# Side-chain preferences of a minibinder against a Miro domain

The binder covered a mixed surface on a Miro domain-containing protein from Protostomia, where hydrophobic helical side chains lay among glutamates and loops with exposed backbone. The starting design, an 86-residue minibinder, met this surface with its second and third helices. All structures and binding effects described here were computed, and none was measured.

Target sequence: MVAFGSTQRKNVRILLVGDQGVGKTSLILSLVSEEFPEDVPPKAEEITIPANVTPEQVPTNIVDYSSTEQSDDILKEEIVKAHVICIVYAIDDEDSLERITTHWLPRIRGAVGEDQPQKPVVLVGNKVDLVDYSTINTVLGIMERFSEVESCVECSAKTLHNISEMFYYAQKAVLHPTSPLYIMEEQDVIIH

Starting binder sequence: QINLDASPEQAAEIQGILENAIAELAQYGRQYREAESEEEKRKIKKKVNMVILRALDQISRIVPLIYNDILEIAQYLAREFARLAQ

Co-folded model of the target and the binder:
Amino acid sequence: MVAFGSTQRKNVRILLVGDQGVGKTSLILSLVSEEFPEDVPPKAEEITIPANVTPEQVPTNIVDYSSTEQSDDILKEEIVKAHVICIVYAIDDEDSLERITTHWLPRIRGAVGEDQPQKPVVLVGNKVDLVDYSTINTVLGIMERFSEVESCVECSAKTLHNISEMFYYAQKAVLHPTSPLYIMEEQDVIIH
Amino acid sequence: QINLDASPEQAAEIQGILENAIAELAQYGRQYREAESEEEKRKIKKKVNMVILRALDQISRIVPLIYNDILEIAQYLAREFARLAQ
């Protein structure tokens, strides 16, 4: 649970969701191995990143939900447990982008219930290496319409483009949801 | 102030991206000064974050960015907003 007025975190739990075929599991494995995986299982095992290798000194769990391997009841449980949810779409797949607002955001809201704080969401566009255009303006529009959407990023598991940024934005959404104004909150500054 | 491994042509493109971002931040700085509630201020801060995210996306398509580069760019733009919001 996030403490008001100060931060005392035991861990950050990141749940990745998205349509089949968007490359979600490849993204997760690329983050851990720093290489594009040759054999991708239908679901990645839960990953624990130790506190001492994260920028915020907070341990992080990365959870992959697979609609082909796991039930919808498991999805509800994972949404409730998560501190931040990354909705992965493929930049070259307009249907996966459309489903952010027609499926994933409503599903997340429905699982949490109206009497609980909404989960912060990061929109992650995979496969940027396959296109010469950007969906950034479209997803920034979604971010404006849906208050729970804290951030967005376009990335590629194949070329490792913006993989570290995806992780950073997810962690930031939990730890510093209204940053970037450093002169207003000194705890938001990562300075050495 | 921001050290990126960029050709002169790439550096000019990045400068243009940063200048456009700062122009947007100036508009939000005026709105922030005139805001009468904490809710309005929070909405403006979110829009500032959107400007920063767009700039980071644009720059990343020109040169590779590592974690420290991202922090430096984000901090630079956030400080410019703070100055414009005074």

Every mutation was in the binder. Each variant was built on and compared with the reference, the best design up to that point.

## Helix 3 and the charged positions of helix 2

Y67F/Q75L changed two helix 3 residues, of which Y67 lay against target P55 and Y168, and Q75 against target Y182. Should both mutations be made, the prediction ran, recognition of the target would deteriorate. The variant could not be placed on the target with confidence, so neither mutation could be assigned the loss.

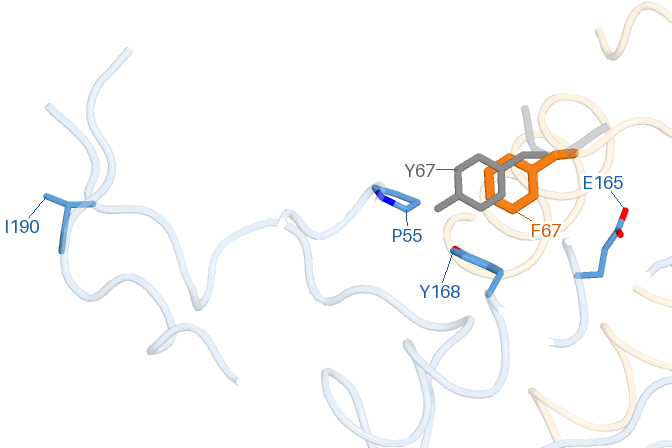
Binder Y67F near target P55, E165, Y168 and I190, with the old side chain gray, the new one orange and target residues blue. Each close-up shows one of several predicted models, with close polar atoms joined by dashes; the description keeps to bonds found in a majority of the models.

R61V replaced a helix 2 arginine that touched target S134 and formed a salt bridge with target E154. With valine there, predicted binding was poorer. Again no reliable binding geometry emerged. A short, branched hydrocarbon may have been ill suited to this polar edge of the site.

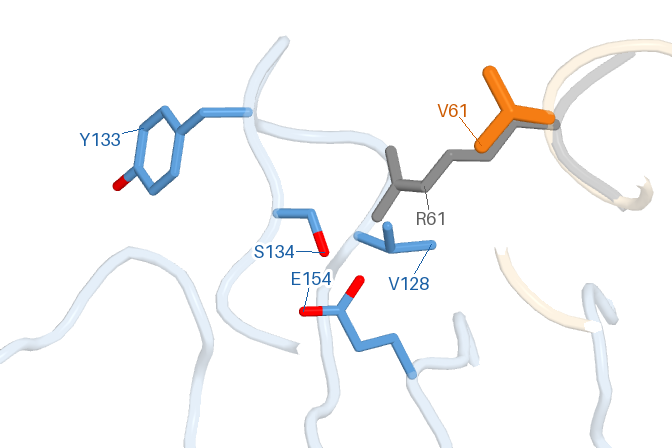
Binder R61V, laid onto the earlier design's pose, with target V128, Y133, S134 and E154.

K45Q/D57T altered two charges on helix 2. K45 only grazed target T178, while D57 rested on target I136, close to the like charge of target E154. Following these mutations, computed binding was greatly enhanced, and the variant became the reference. Q45 settled against target S179 and P180, T57 kept the I136 contact, and binder R61 gained contact with target Y133, including a hydrogen bond to its backbone. Relief of charge repulsion was a plausible cause, although the two mutations were not separated.

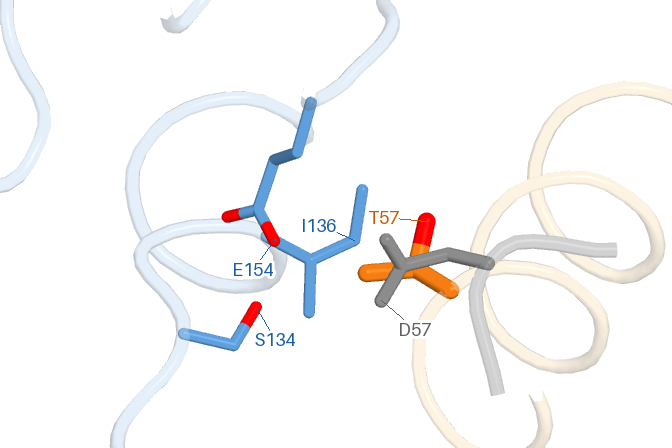
Binder D57T with target S134, I136 and E154.

I70N exchanged a helix 3 isoleucine that contacted target E165 and Y182. Should asparagine take its place, recognition was expected to improve, and the mutation was carried forward. N70 formed hydrogen bonds with target N162 and E165, and binder Y67 also came against E165, although a few contacts elsewhere lapsed. An amide probably suited these polar neighbors better than a hydrocarbon did.

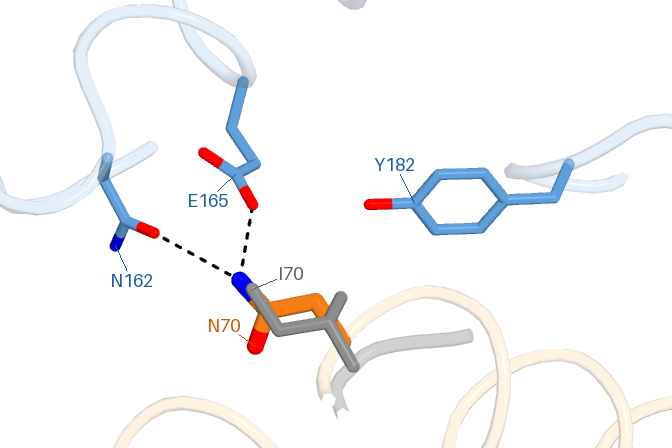
Binder I70N with target N162, E165 and Y182.

## The middle of helix 2

L53A/E72Y shortened a leucine that sat against target M143, Y169 and L181, and replaced a helix 3 glutamate with no persistent target contact. With both made, binding was likely to be much poorer. A53 scarcely reached target I136 and C152, binder I52 lost target L181, and Y72 found no steady partner. An underfilled hydrophobic patch was the likelier explanation, though an effect of Y72 could not be excluded.

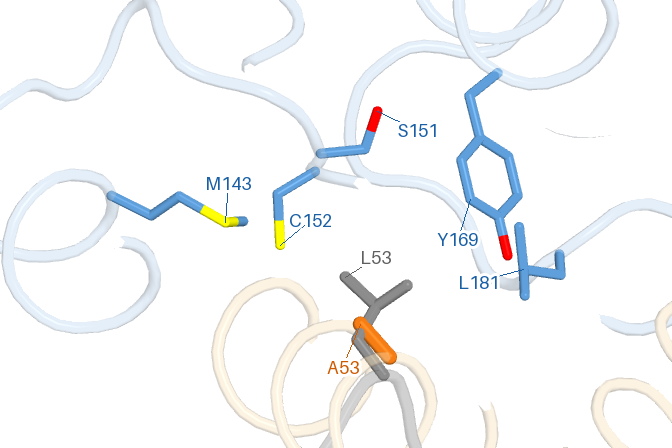
Binder L53A with target M143, S151, C152, Y169 and L181.

R54K replaced an arginine that lay on target L140 and hydrogen-bonded to target N137. Following the exchange, predicted binding was essentially unaltered, and arginine was retained. K54 lacked the hydrogen bond but lay along target I136 and L140. The long aliphatic stem common to both residues may have mattered more than the polar tip.

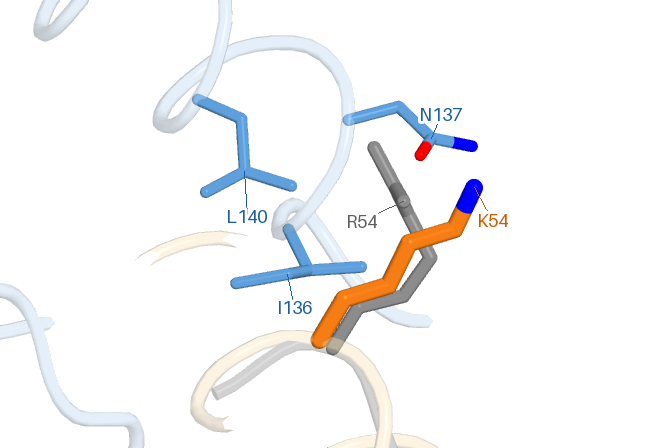
Binder R54K with target I136, N137 and L140.

L53I put an isomer in place of the leucine touching target M143, Y169 and L181. Should this be done, modelled recognition would continue much as before, so the reference stood. I53 kept target L181 and traded the other partners for I136, L140 and C152. The patch apparently accepted either shape, given similar hydrophobic bulk.

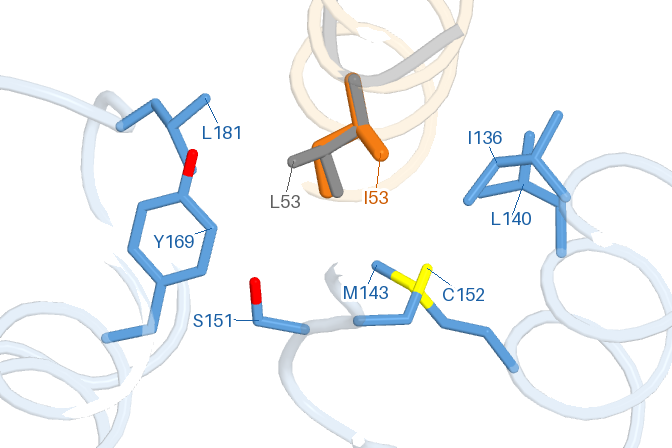
Binder L53I with target I136, L140, M143, S151, C152, Y169 and L181.

L53K/A78I introduced a charge at the same leucine and enlarged a helix 3 alanine that had no steady contact. If both were made, binding was expected to be far poorer. The binder adopted a different pose, with K53 hydrogen-bonding to the backbone of target S147 and V149, and I78 resting on target Y182. The cost of burying a charge among hydrophobic residues could have driven the shift, but lysine was not tested alone.

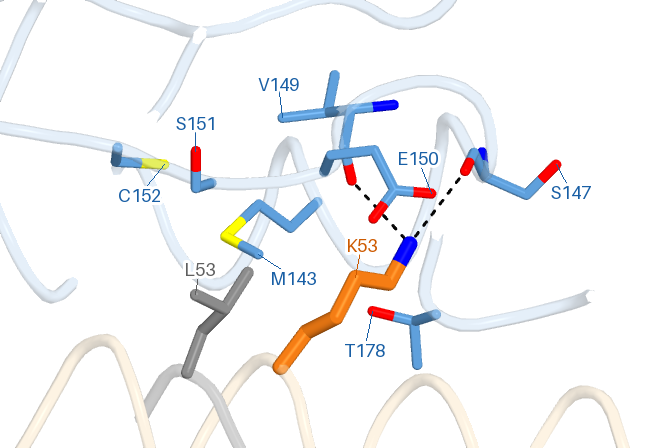
Binder L53K with target M143, S147, V149, E150, S151, C152 and T178.

## The ends of helix 2 and adjacent helix 3 positions

K46E/N49E made two backbone-binding residues acidic. K46 had donated hydrogen bonds to the main chain of target M143, S147 and V149, while N49 bonded to that of target S179 and touched L181. Following these mutations, computed binding was sharply reduced. E46 made no lasting contact, E49 merely lay against target P180, and binder Q45 and I52 lost their partners. Glutamate cannot donate hydrogen bonds to backbone carbonyls, which probably accounted for the loss at one or both positions.

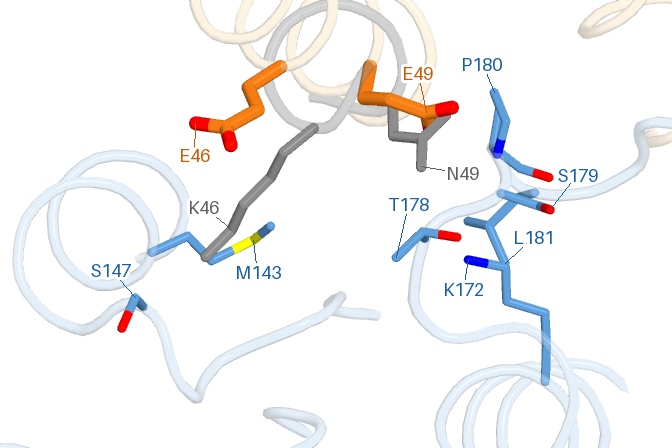
Binder K46E and N49E with target M143, S147, K172, T178, S179, P180 and L181.

Q45M/R61K changed the glutamine on target S179 and P180 and the arginine bonded to the backbone of target V131 and Y133. Should both be made, predicted recognition would stay about the same, and neither was adopted. M45 kept the P180 contact, while K61 kept the Y133 hydrogen bond and touched target S134. Each seemed to preserve enough of its predecessor's role.

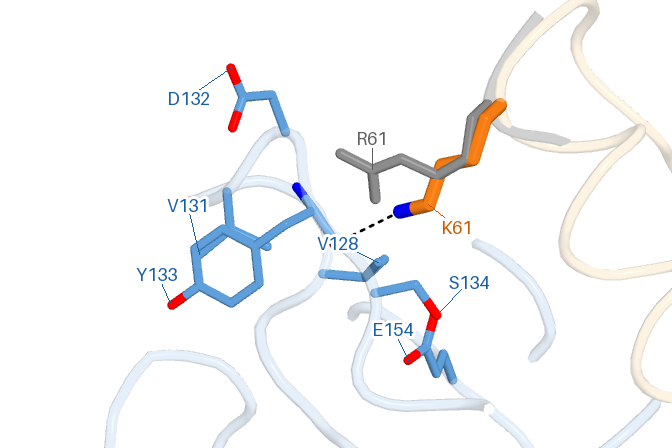
Binder R61K with target V128, V131, D132, Y133, S134 and E154.

K46Q/L71F neutralized the lysine bonded to the backbone of target M143, S147 and V149, and enlarged a helix 3 leucine lying on target Y182. With this pair, binding was likely to be much poorer. Neither new residue held a steady target contact. Together with the glutamate variant, this suggested that position 46 needed the reach and charge of lysine, although both tests included a second mutation.

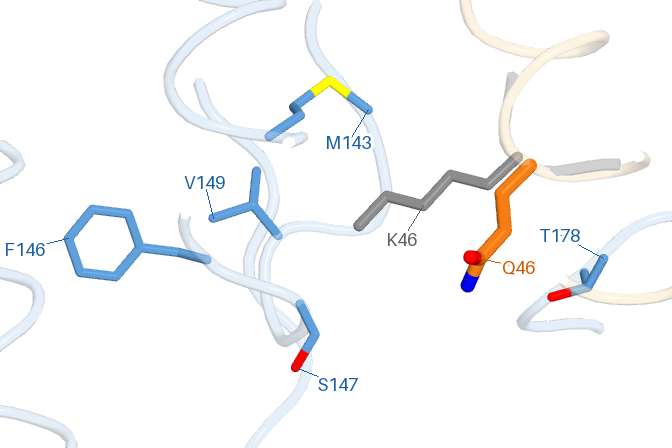
Binder K46Q with target M143, F146, S147, V149 and T178.

R61Q/R79L replaced the arginine bonded to target V131 and Y133, along with a helix 3 arginine that had no regular partner. Following these mutations, modelled binding was little changed, and the reference was kept. Q61 only brushed target D132, Y133 and S134, while L79 reached target M184. Either the hydrogen bonds at position 61 were dispensable, or the new hydrophobic contact offset their loss.

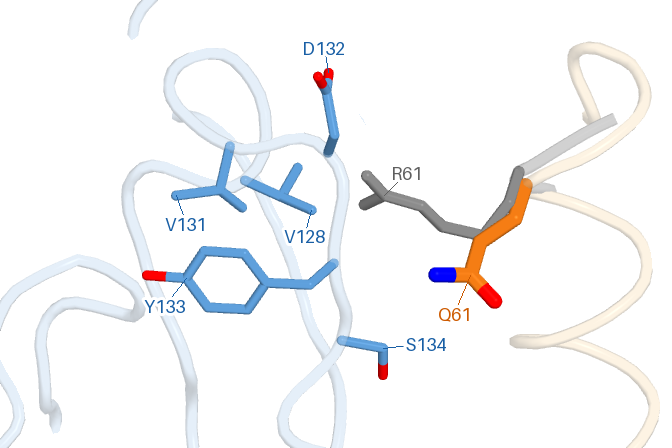
Binder R61Q with target V128, V131, D132, Y133 and S134.

## The aromatic patch and the hydrophobic face of helix 2

Y67F/A78N removed the hydroxyl from a tyrosine touching target E165, Y168 and Y182, and put an amide in place of the unengaged alanine. Should both be made, recognition was predicted to improve, and this variant became the reference. F67 kept those partners, added target S164 and I191, and made a main-chain hydrogen bond to E165. N78 bonded to the backbone of target L181 and touched I183. Either mutation could have supplied the gain. Y67F had earlier fared differently with Q75L in the starting design, so its companion or background evidently mattered.

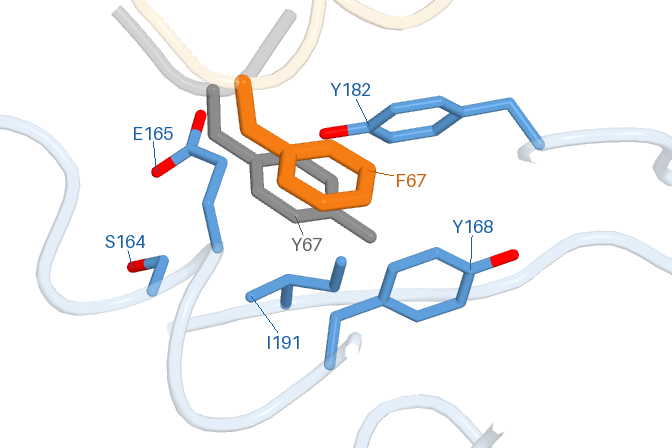
Binder Y67F with target S164, E165, Y168, Y182 and I191.

L56Y enlarged a helix 2 leucine that rested on target Y182. If tyrosine stood there, binding was expected to be far poorer. Y56 still touched Y182, and the salt bridge between binder R61 and target E154 was lost. These contacts did not readily explain so large a drop, though the ring may have crowded the interface.

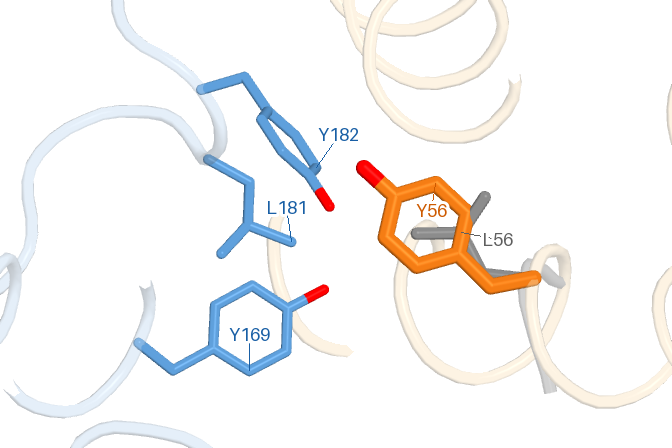
Binder L56Y with target Y169, L181 and Y182.

L53A/R61S shortened both the leucine on target M143, Y169 and L181 and the arginine engaging target V131, Y133, S134 and E154. Following these mutations, predicted binding was greatly reduced. A53 barely reached L181, and S61 had no stable partner. L53A had already accompanied one large loss, so the share due to serine remained uncertain.

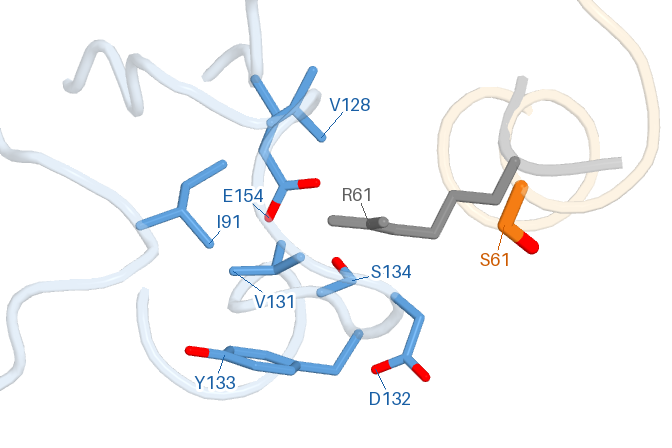
Binder R61S with target I91, V128, V131, D132, Y133, S134 and E154.

M50V/N78I changed a methionine lying across target L140, M143 and E144, and the asparagine that bonded to target L181 and touched I183. Should both be made, computed recognition would deteriorate. V50 kept the same partners, but binder K47 lost its salt bridge to target E144. I78 touched target P180 and I183 without a hydrogen bond. Either missing polar interaction might have contributed.

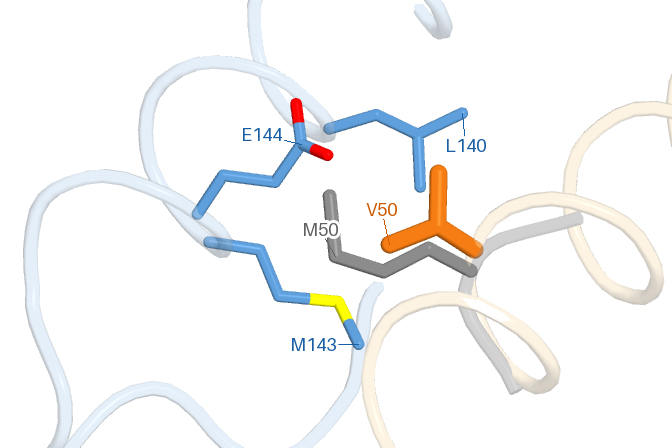
Binder M50V with target L140, M143 and E144.

Q45W/F67L replaced the glutamine on target S179 and P180 and the phenylalanine amid target S164, E165, Y168, Y182 and I191. With both made, binding was likely to be poorer. W45 touched only P180, L67 retained only its interactions with E165, and binder N78 lost its bond to target L181. Leucine probably covered too little of the aromatic patch, although tryptophan may have shared the responsibility.

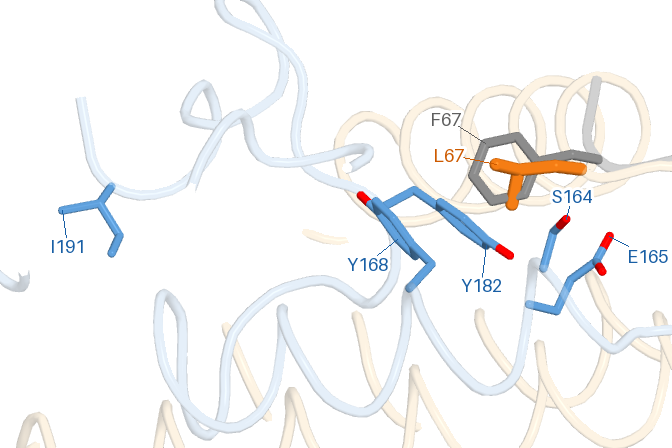
Binder F67L with target S164, E165, Y168, Y182 and I191.

## The whole interface

The best design carried K45Q/D57T/Y67F/I70N/A78N. Its interface was modelled with confidence, and its predicted binding was far better than that of the starting design.

Final binder sequence: QINLDASPEQAAEIQGILENAIAELAQYGRQYREAESEEEKRKIQKKVNMVILRALTQISRIVPLIFNDNLEIAQYLNREFARLAQ

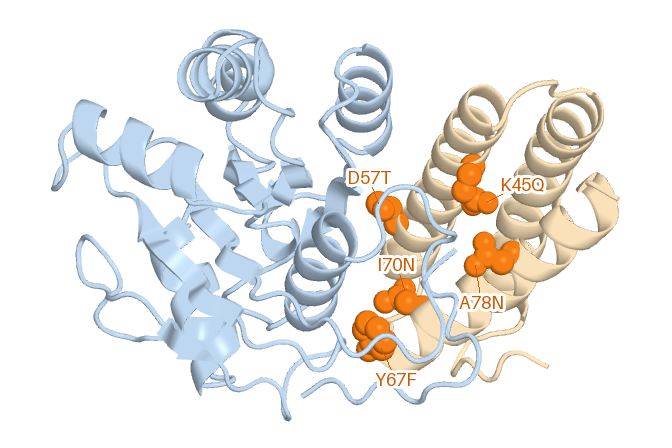
The final complex, with the target pale blue, the binder pale orange and the side chains that differ from the start as orange spheres.

On binder helix 2, the predictions favored a hydrophobic center, with leucine or isoleucine at 53 near target L181, methionine at 50 across target L140 and M143, and leucine at 56 on target Y182. Around it, they favored K46 and N49 to bond with the target backbone, and uncharged T57 near target E154, introduced together with Q45. Position 54 accepted arginine or lysine, and position 61 tolerated long polar side chains.

On helix 3, they favored an aromatic ring at 67 against target Y168 and Y182, leucine at 71, and asparagines at 70 and 78 for target E165 and the L181 backbone.

Variants with alanine or lysine at 53, tyrosine at 56, valine at 61, or glutamate or glutamine at 46 were all predicted to bind less well. Of these warnings, only those for positions 56 and 61 rested on single mutations.